# Side-chain swaps in a nanobody designed against glutaredoxin

Target, glutaredoxin: MKQALVYSNGSQECERAKMVLEACGQEVREFLLGADFSDRQFRAEFGSEAEYPQVAIGLNHRGTLKETLKFMSDTGMFV

Starting nanobody (VHH): QVQLVESGGGLVQAGGSLRLSCAASGNILREYIMGWYRQTPGSQRELVATIISTRGGPAGNTNYVDSVKGRFTISGDNAKNTVYLQMSSLKPEDTAVYYCNLLDIDISDGGLYFYWGQGTQVTVSS

Modelled complex:
Amino acid sequence: MKQALVYSNGSQECERAKMVLEACGQEVREFLLGADFSDRQFRAEFGSEAEYPQVAIGLNHRGTLKETLKFMSDTGMFV
Amino acid sequence: QVQLVESGGGLVQAGGSLRLSCAASGNILREYIMGWYRQTPGSQRELVATIISTRGGPAGNTNYVDSVKGRFTISGDNAKNTVYLQMSSLKPEDTAVYYCNLLDIDISDGGLYFYWGQGTQVTVSS
């Protein structure tokens, strides 16, 4: 089973990211804003205009939910 | 809008079997995931099984929670947008409300659309 990471601000969009990853057999580890990291740390890592969530699959950062869905489609995770 | 119609729950003795059905209707995108989740009072819904589907295409990969592997089988009839959960060797700990879920995926827009059935009670007596 593959592992995925979700950097989350607790929004519905972040919950949707977790659910689609789990539905595709990923073990999701969630990092929560405020509990696990600060907004400043998030911006330092992902850029000043980065959106929530940010997703990694395995060891590779995939980006926003939209970017992650495209990656999942392109690599056959929806077949 | 997508509508889900569930059936097949009930009361069964431990070691028994049940088959749940869920039929989806409405405007489903090309790629979607159907599945079953379950919930006991005081707990969050737990993924039981999922099956990846393409409208009009062959059934895709399946995923299961470890506690049901070898006992439950999810399958689909893609022509009818219907999924089934064959539950065998049932245990009292399988007692829960089982919910059908459809996750509809819009790759081009990055949209995820979730639809839930009303749930069906499965009760396994010892």

The site spans two helical stretches of the target, E13 to C24 and L65 to S73, with loop residues G25 and M77 to V79. Target M19, V20, A23, L65, L69, F78 and V79 offer a nonpolar surface, bordered by charged residues such as R16 and K66.

In the starting binder, I33 of CDR1 lies against target A23 and F78, and I52 of CDR2 against F78 and V79. Binder T50 and N63 hydrogen-bond to the backbone of target A23, while binder N61 pairs with the backbone of target V79. CDR3 covers the helices and target F78 using L103, I105, I107, L112 and F114.

All structures and binding effects here are computed, and none is measured. Each mutant is built on and compared with the incumbent, the best design so far. Numbering is sequential along each chain rather than by an antibody scheme, and swaps always refer to the binder.

## 1. Swaps in CDR2 and CDR3

I52V + S108P + G111Q + L112R is predicted to bind far worse than the starting design, which remains the incumbent. Binder L112 rests against target R16, V20, L65 and L69, whereas R112 finds no stable partner. A positive charge probably suits neither that nonpolar patch nor the nearby arginine. The shorter V52 loses target V79, and the whole binder shifts, giving up the backbone pairing between its N61 and target V79.

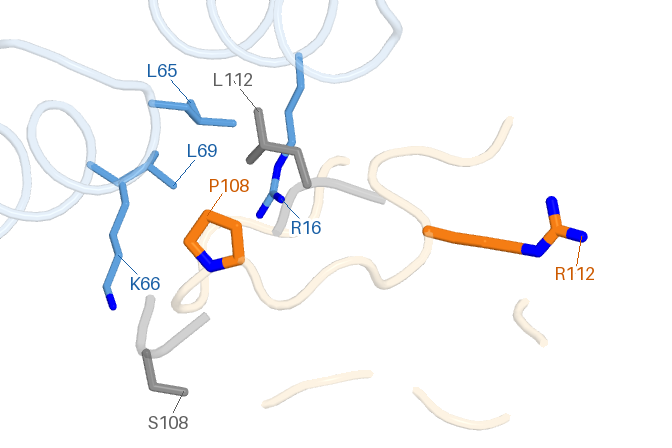
L112R and S108P near target R16, L65, K66 and L69, with the old binder overlaid on the new pose (old side chains gray, new ones orange, target blue). In every panel, a dashed line is a polar contact in that particular model; the text counts only contacts that most of the models share.

## 2. Swaps in CDR1 and CDR3

E31D + S108I + G110F + L112F is predicted to bind worse. F110 adds contact with target L69, K70 and S73, but F112 no longer reaches L69. Binder N63 also loses its hydrogen bond to target A23, and binder I52 leaves target V79. The added aromatic surface apparently fails to offset these losses.

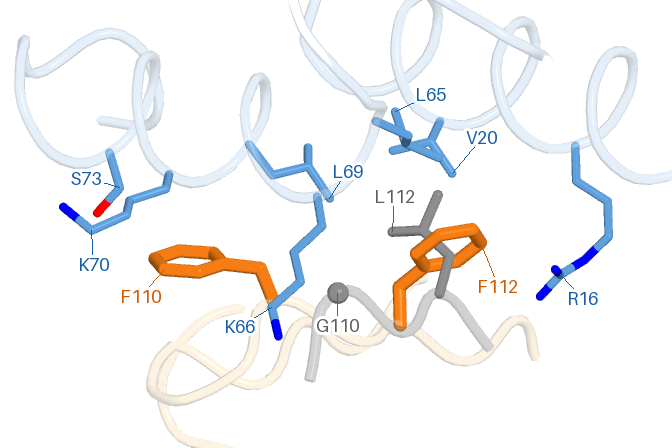
L112F and G110F beside target R16, V20, L65 and L69.

## 3. Swaps in CDR2 and CDR3

Predicted binding is far worse for T50I + I52L + L103F + D109N. No reliable complex emerges, so only the old contacts offer clues. Isoleucine lacks the hydroxyl with which binder T50 can bond to the target A23 backbone, and F103 may crowd target V20.

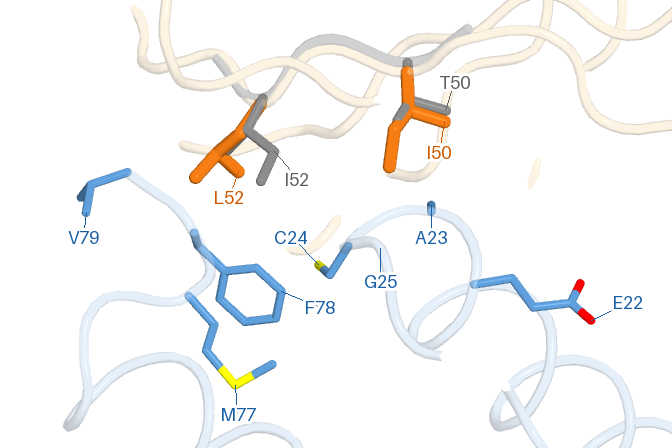
I52L and T50I, overlaid on the incumbent's pose, near target A23, F78 and V79.

## 4. Swaps in all three CDRs

I33E + T50N + L103A + L112I is predicted to bind far worse, and its placement is uncertain. E33 brings a charge to where isoleucine covers target A23 and F78, while A103 removes most of the side chain facing target V20. Either could undermine the nonpolar core, as might the other swaps.

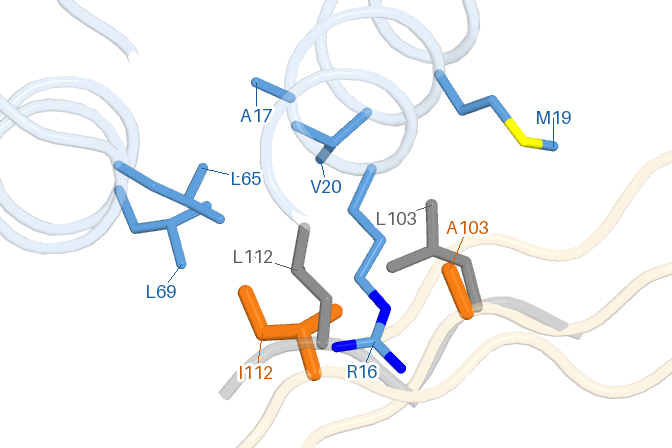
L112I and L103A, overlaid on the incumbent's pose, near target R16, M19, V20 and L69.

## 5. Swaps in all three CDRs

For I33T + I52V + T54I + G110P, the prediction is far worse binding. The more polar T33 only grazes target A23 and C24 and leaves F78. Although V52 retains target F78 and V79, and P110 meets target K66, binder I107 loses F78 and binder N61 loses its backbone pairing. Thinner coverage of target F78 is a plausible cost.

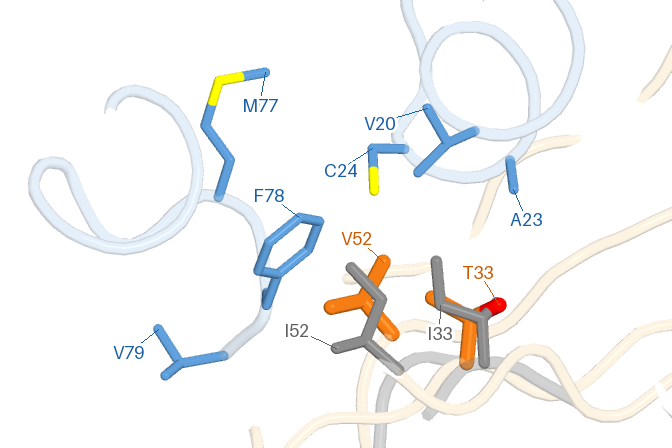
I52V and I33T facing target A23, C24, F78 and V79.

## 6. Swaps in CDR3

I105G + S108R + G111L is predicted to bind far worse and yields no dependable model. G105 removes a side chain that contacts target F78. R108 introduces a positive charge where serine brushes target K66, so repulsion may contribute.

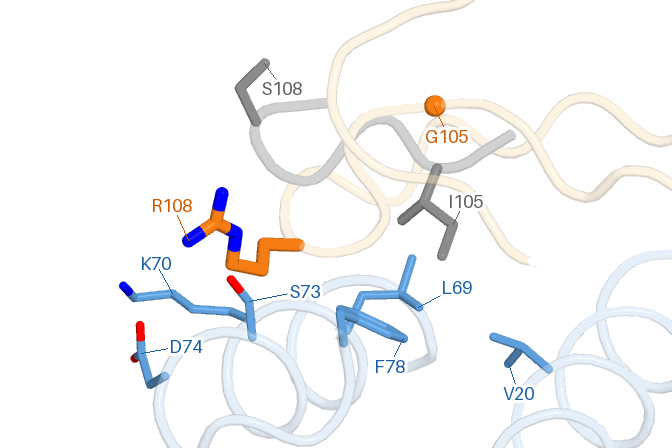
S108R and I105G, overlaid on the incumbent's pose, near target L69, K70, S73 and F78.

## 7. Swaps in CDR1 and CDR3

The mutant I33L + I105V + I107L + G111E is predicted to bind worse. L33 preserves the old contacts and V105 adds target L69, but L107 lets go of target F78. E111 sits close to target E13, probably an unfavorable meeting of negative charges. The backbone pairing of binder N61 with target V79 also disappears.

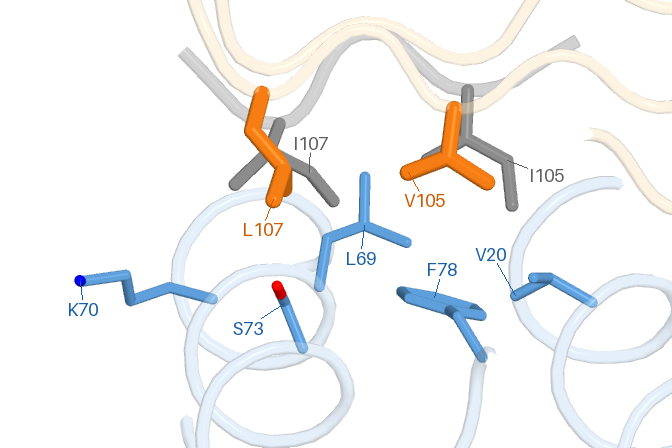
I107L and I105V beside target L69, S73 and F78.

## 8. Swaps in CDR1 and CDR3

I33F + G110E + F114Y gives far worse predicted binding, with no trustworthy arrangement of the chains. A ring may be too bulky for the place binder I33 fills against target A23 and F78. E110 restricts a flexible loop position, and Y114 adds a hydroxyl near target R16 and M19.

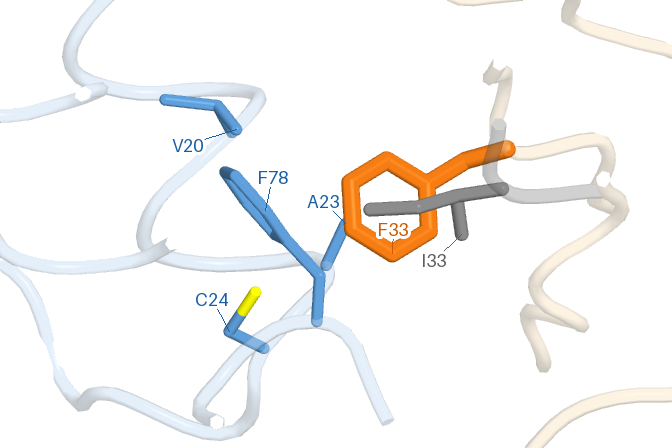
I33F near target V20, A23, C24 and F78.

## 9. Swaps in all three CDRs

E31F + T50L + S108Y is predicted to bind far worse, leaving the complex unresolved. F31 and Y108 put large rings at lightly engaged positions. L50, like I50 earlier, cannot offer a side-chain hydrogen bond to the backbone of target A23, which may be the greater cost.

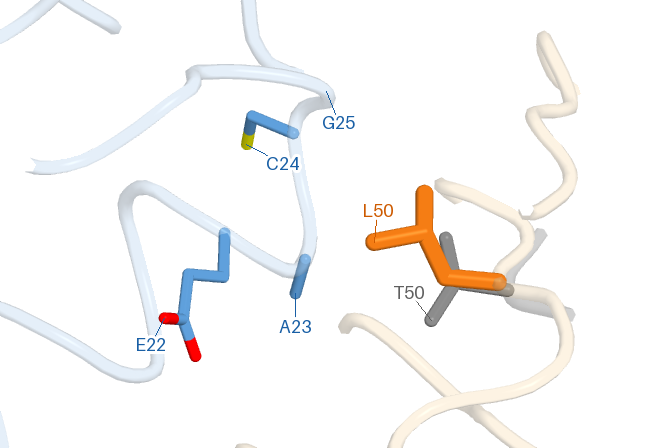
T50L, overlaid on the incumbent's pose, near target E22, A23, C24 and G25.

## 10. Swaps in CDR2 and CDR3

I52P + T54I + D109E + G111S is predicted to bind better and becomes the incumbent, carrying all four swaps forward. P52 keeps contact with target F78 and V79, and its ring may stiffen CDR2. I54 has no steady partner, while E109 and S111 remain marginal at target K66 and L69.

Binder S108 gains a hydrogen bond involving backbone with target K66, although binder Y37 loses target M19. Better loop positioning could explain the gain, but no swap is isolated.

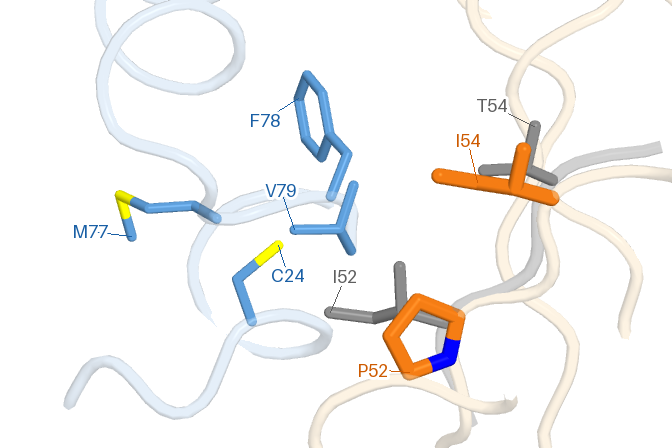
I52P and T54I near target M77, F78 and V79.

## 11. Swaps in CDR1 and CDR3

With E31T + L112V + F114P, the nanobody is predicted to bind better, and this mutant becomes the incumbent. T31 settles against target F78, which the charged glutamate only skims. V112 gives up target L65, keeps R16, V20 and L69, and adds a backbone hydrogen bond to R16. P114 retains target R16 and M19.

Binder L103 now also reaches target M19, while binder I107 loses target L69 and K70. The smaller residues may let CDR3 sit closer to the helix bearing R16, though the credit belongs to the set.

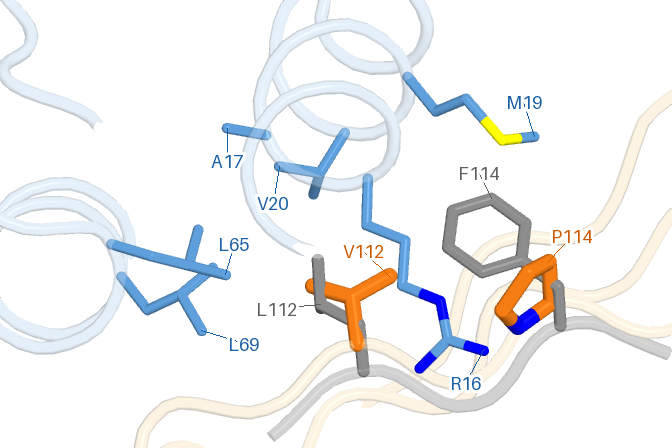
L112V and F114P against target R16, M19, V20 and L69.

## 12. Swaps in CDR3

E109P + G110D + V112A is predicted to bind worse than the new incumbent. D110 forms a salt bridge and a backbone hydrogen bond with target R16. However, A112 loses its own bond to R16 and hardly reaches target V20 and L69. Binder I107 leaves target S73 and F78, and binder S108 loses its bond to target K66. The charge pair seems insufficient to repay these losses.

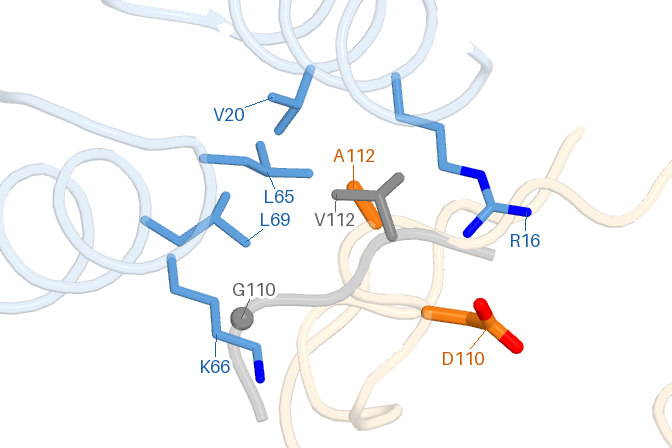
V112A and G110D near target R16, V20 and L69.

## 13. Swaps in CDR2 and CDR3

Far worse binding is predicted for T50R + P52L + L103V + Y113E. R50 loses the hydrogen bond and close fit to target A23, making only a glancing contact with E22. L52 keeps target F78, but the shorter V103 holds target M19 without V20. Framework L47 and N63 lose target E22 and G25, respectively, suggesting that the long arginine disturbs this edge.

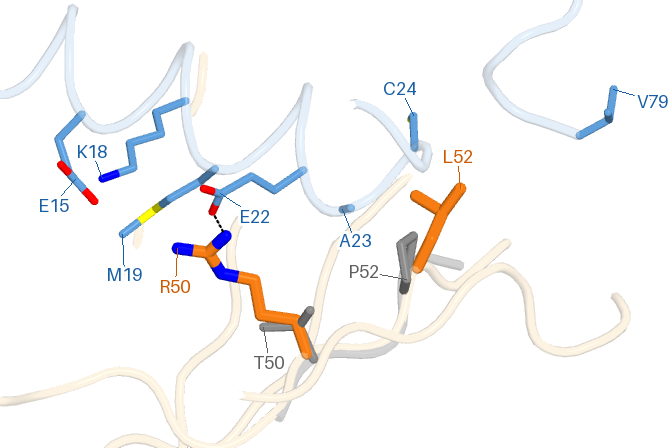
T50R and P52L near target E22, A23 and V79, with the old binder overlaid on the new pose.

## 14. Swaps in all three CDRs

T31M + I33M + S53Y + L103E is predicted to bind far worse and cannot be placed reliably. M31, M33 and Y53 all change the binder surface around target F78. E103 substitutes a carboxylate for the leucine covering target M19 and V20, where burying a charge is probably costly.

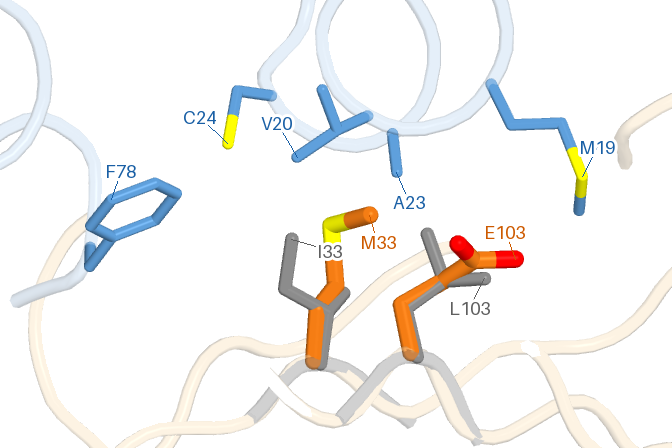
I33M and L103E, overlaid on the incumbent's pose, near target M19, V20, A23 and F78.

## 15. Swaps in CDR3

Predicted binding is far worse with L103N + I105M + S111W + P114Y. Polar N103 makes only faint contact with target M19, V20 and A23. M105 keeps target F78 and trades L69 for V20, while W111 adds bulk without a firm contact. Y114 loses target R16 and scarcely meets M19. Poorer coverage of this helix is a likely cause.

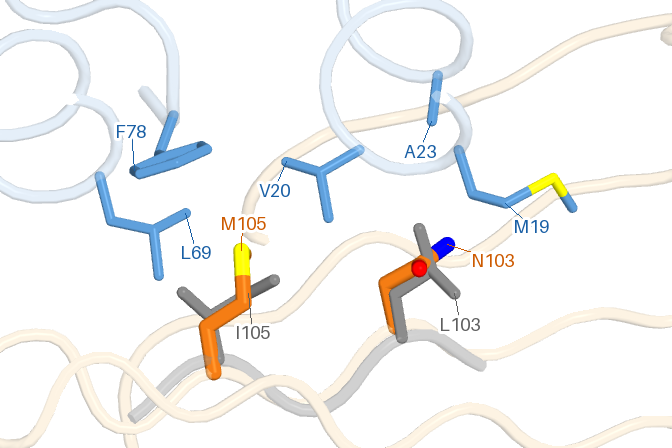
I105M and L103N near target M19, V20, L69 and F78.

## 16. Swaps in CDR2 and CDR3

I54V + E109G + S111T + P114I is predicted to bind about as well as the incumbent, which is retained. V54 contacts target V79, as I54 does in the incumbent, and G109 drops a marginal contact with target K66. I114 keeps target M19 but loses R16, to which T111 now hydrogen-bonds. Binder Y37 regains target M19 as binder L103 loses V20, so gains and losses may cancel.

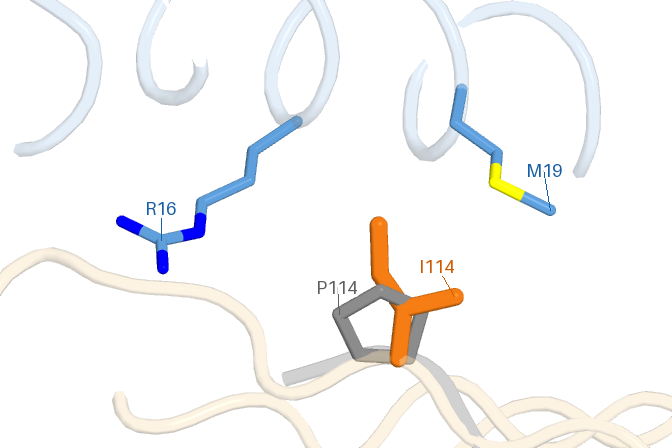
P114I beside target R16 and M19.

## 17. Swaps in CDR1 and CDR3

I33N + L103V + G110E + P114D is predicted to bind far worse, without a credible bound structure. N33 and D114 put polar groups where nonpolar residues meet target F78 and M19, respectively. V103 shortens a central side chain, and E110 may be repelled by target E13.

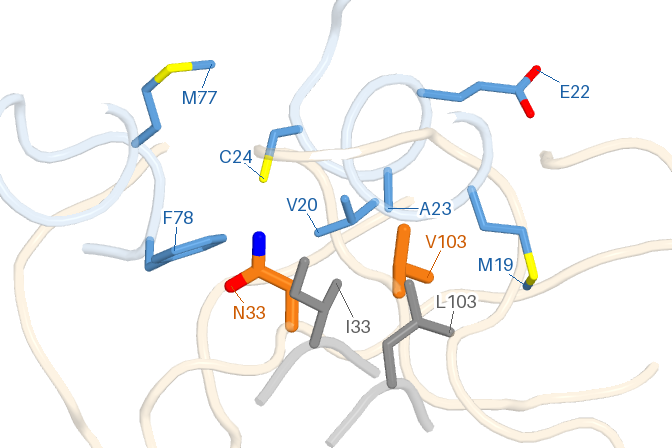
I33N and L103V, overlaid on the incumbent's pose, near target M19, V20, A23 and F78.

## 18. Swaps in CDR1 and CDR3

For T31I + I105P + S108G + Y113L, predicted binding is far worse and the orientation is uncertain. P105 replaces the isoleucine spanning target L69 and F78 and constrains the backbone, while G108 may loosen the loop at target K66. These are possible causes only, and the effects of I31 and L113 cannot be separated from them.

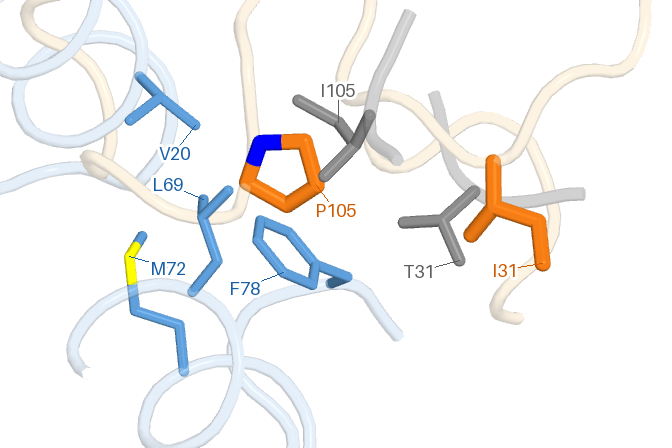
I105P and T31I, overlaid on the incumbent's pose, near target V20, L69 and F78.

## The final design and what the target favors

The best design is mutant 11: QVQLVESGGGLVQAGGSLRLSCAASGNILRTYIMGWYRQTPGSQRELVATIPSIRGGPAGNTNYVDSVKGRFTISGDNAKNTVYLQMSSLKPEDTAVYYCNLLDIDISEGSVYPYWGQGTQVTVSS

It carries E31T + I52P + T54I + D109E + G111S + L112V + F114P. It is predicted to bind far better than the starting nanobody, with a confidently modelled interface.

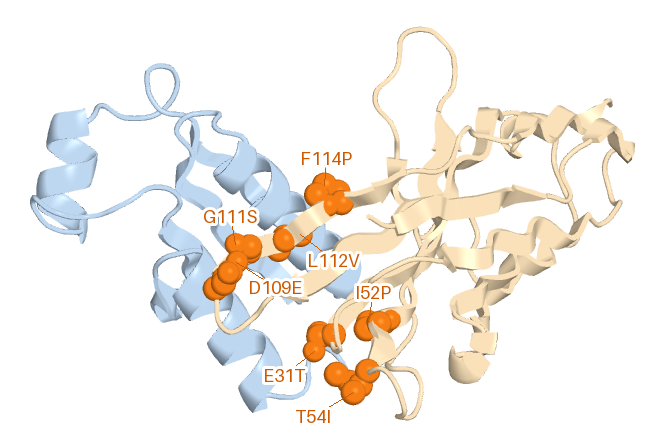
The final complex, with the target pale blue, the binder pale orange and side chains that differ from the start as orange spheres.

Because every mutant combines swaps, preferences at single positions are inferences. The predictions favor a closely fitted aliphatic core: binder I33 on target A23 and F78, L103 on M19 and V20, and I105 and I107 around F78. They also favor keeping binder T50 and N63 bonded to the target A23 backbone, and binder N61 paired with target V79. Every mutant altering binder position 33, 50, 103 or 105 is predicted to bind worse, even when the replacement is similar.

Around this core, the predictions favor compact side chains: binder T31 and P52 at target F78, V112 at R16, V20 and L69, and proline or isoleucine at 114 against M19. They also favor keeping binder S108 and G110, with serine or threonine at 111. The changes to avoid are charges facing the nonpolar patch, large rings added to the loops, and side chains trimmed until they lose the target surface.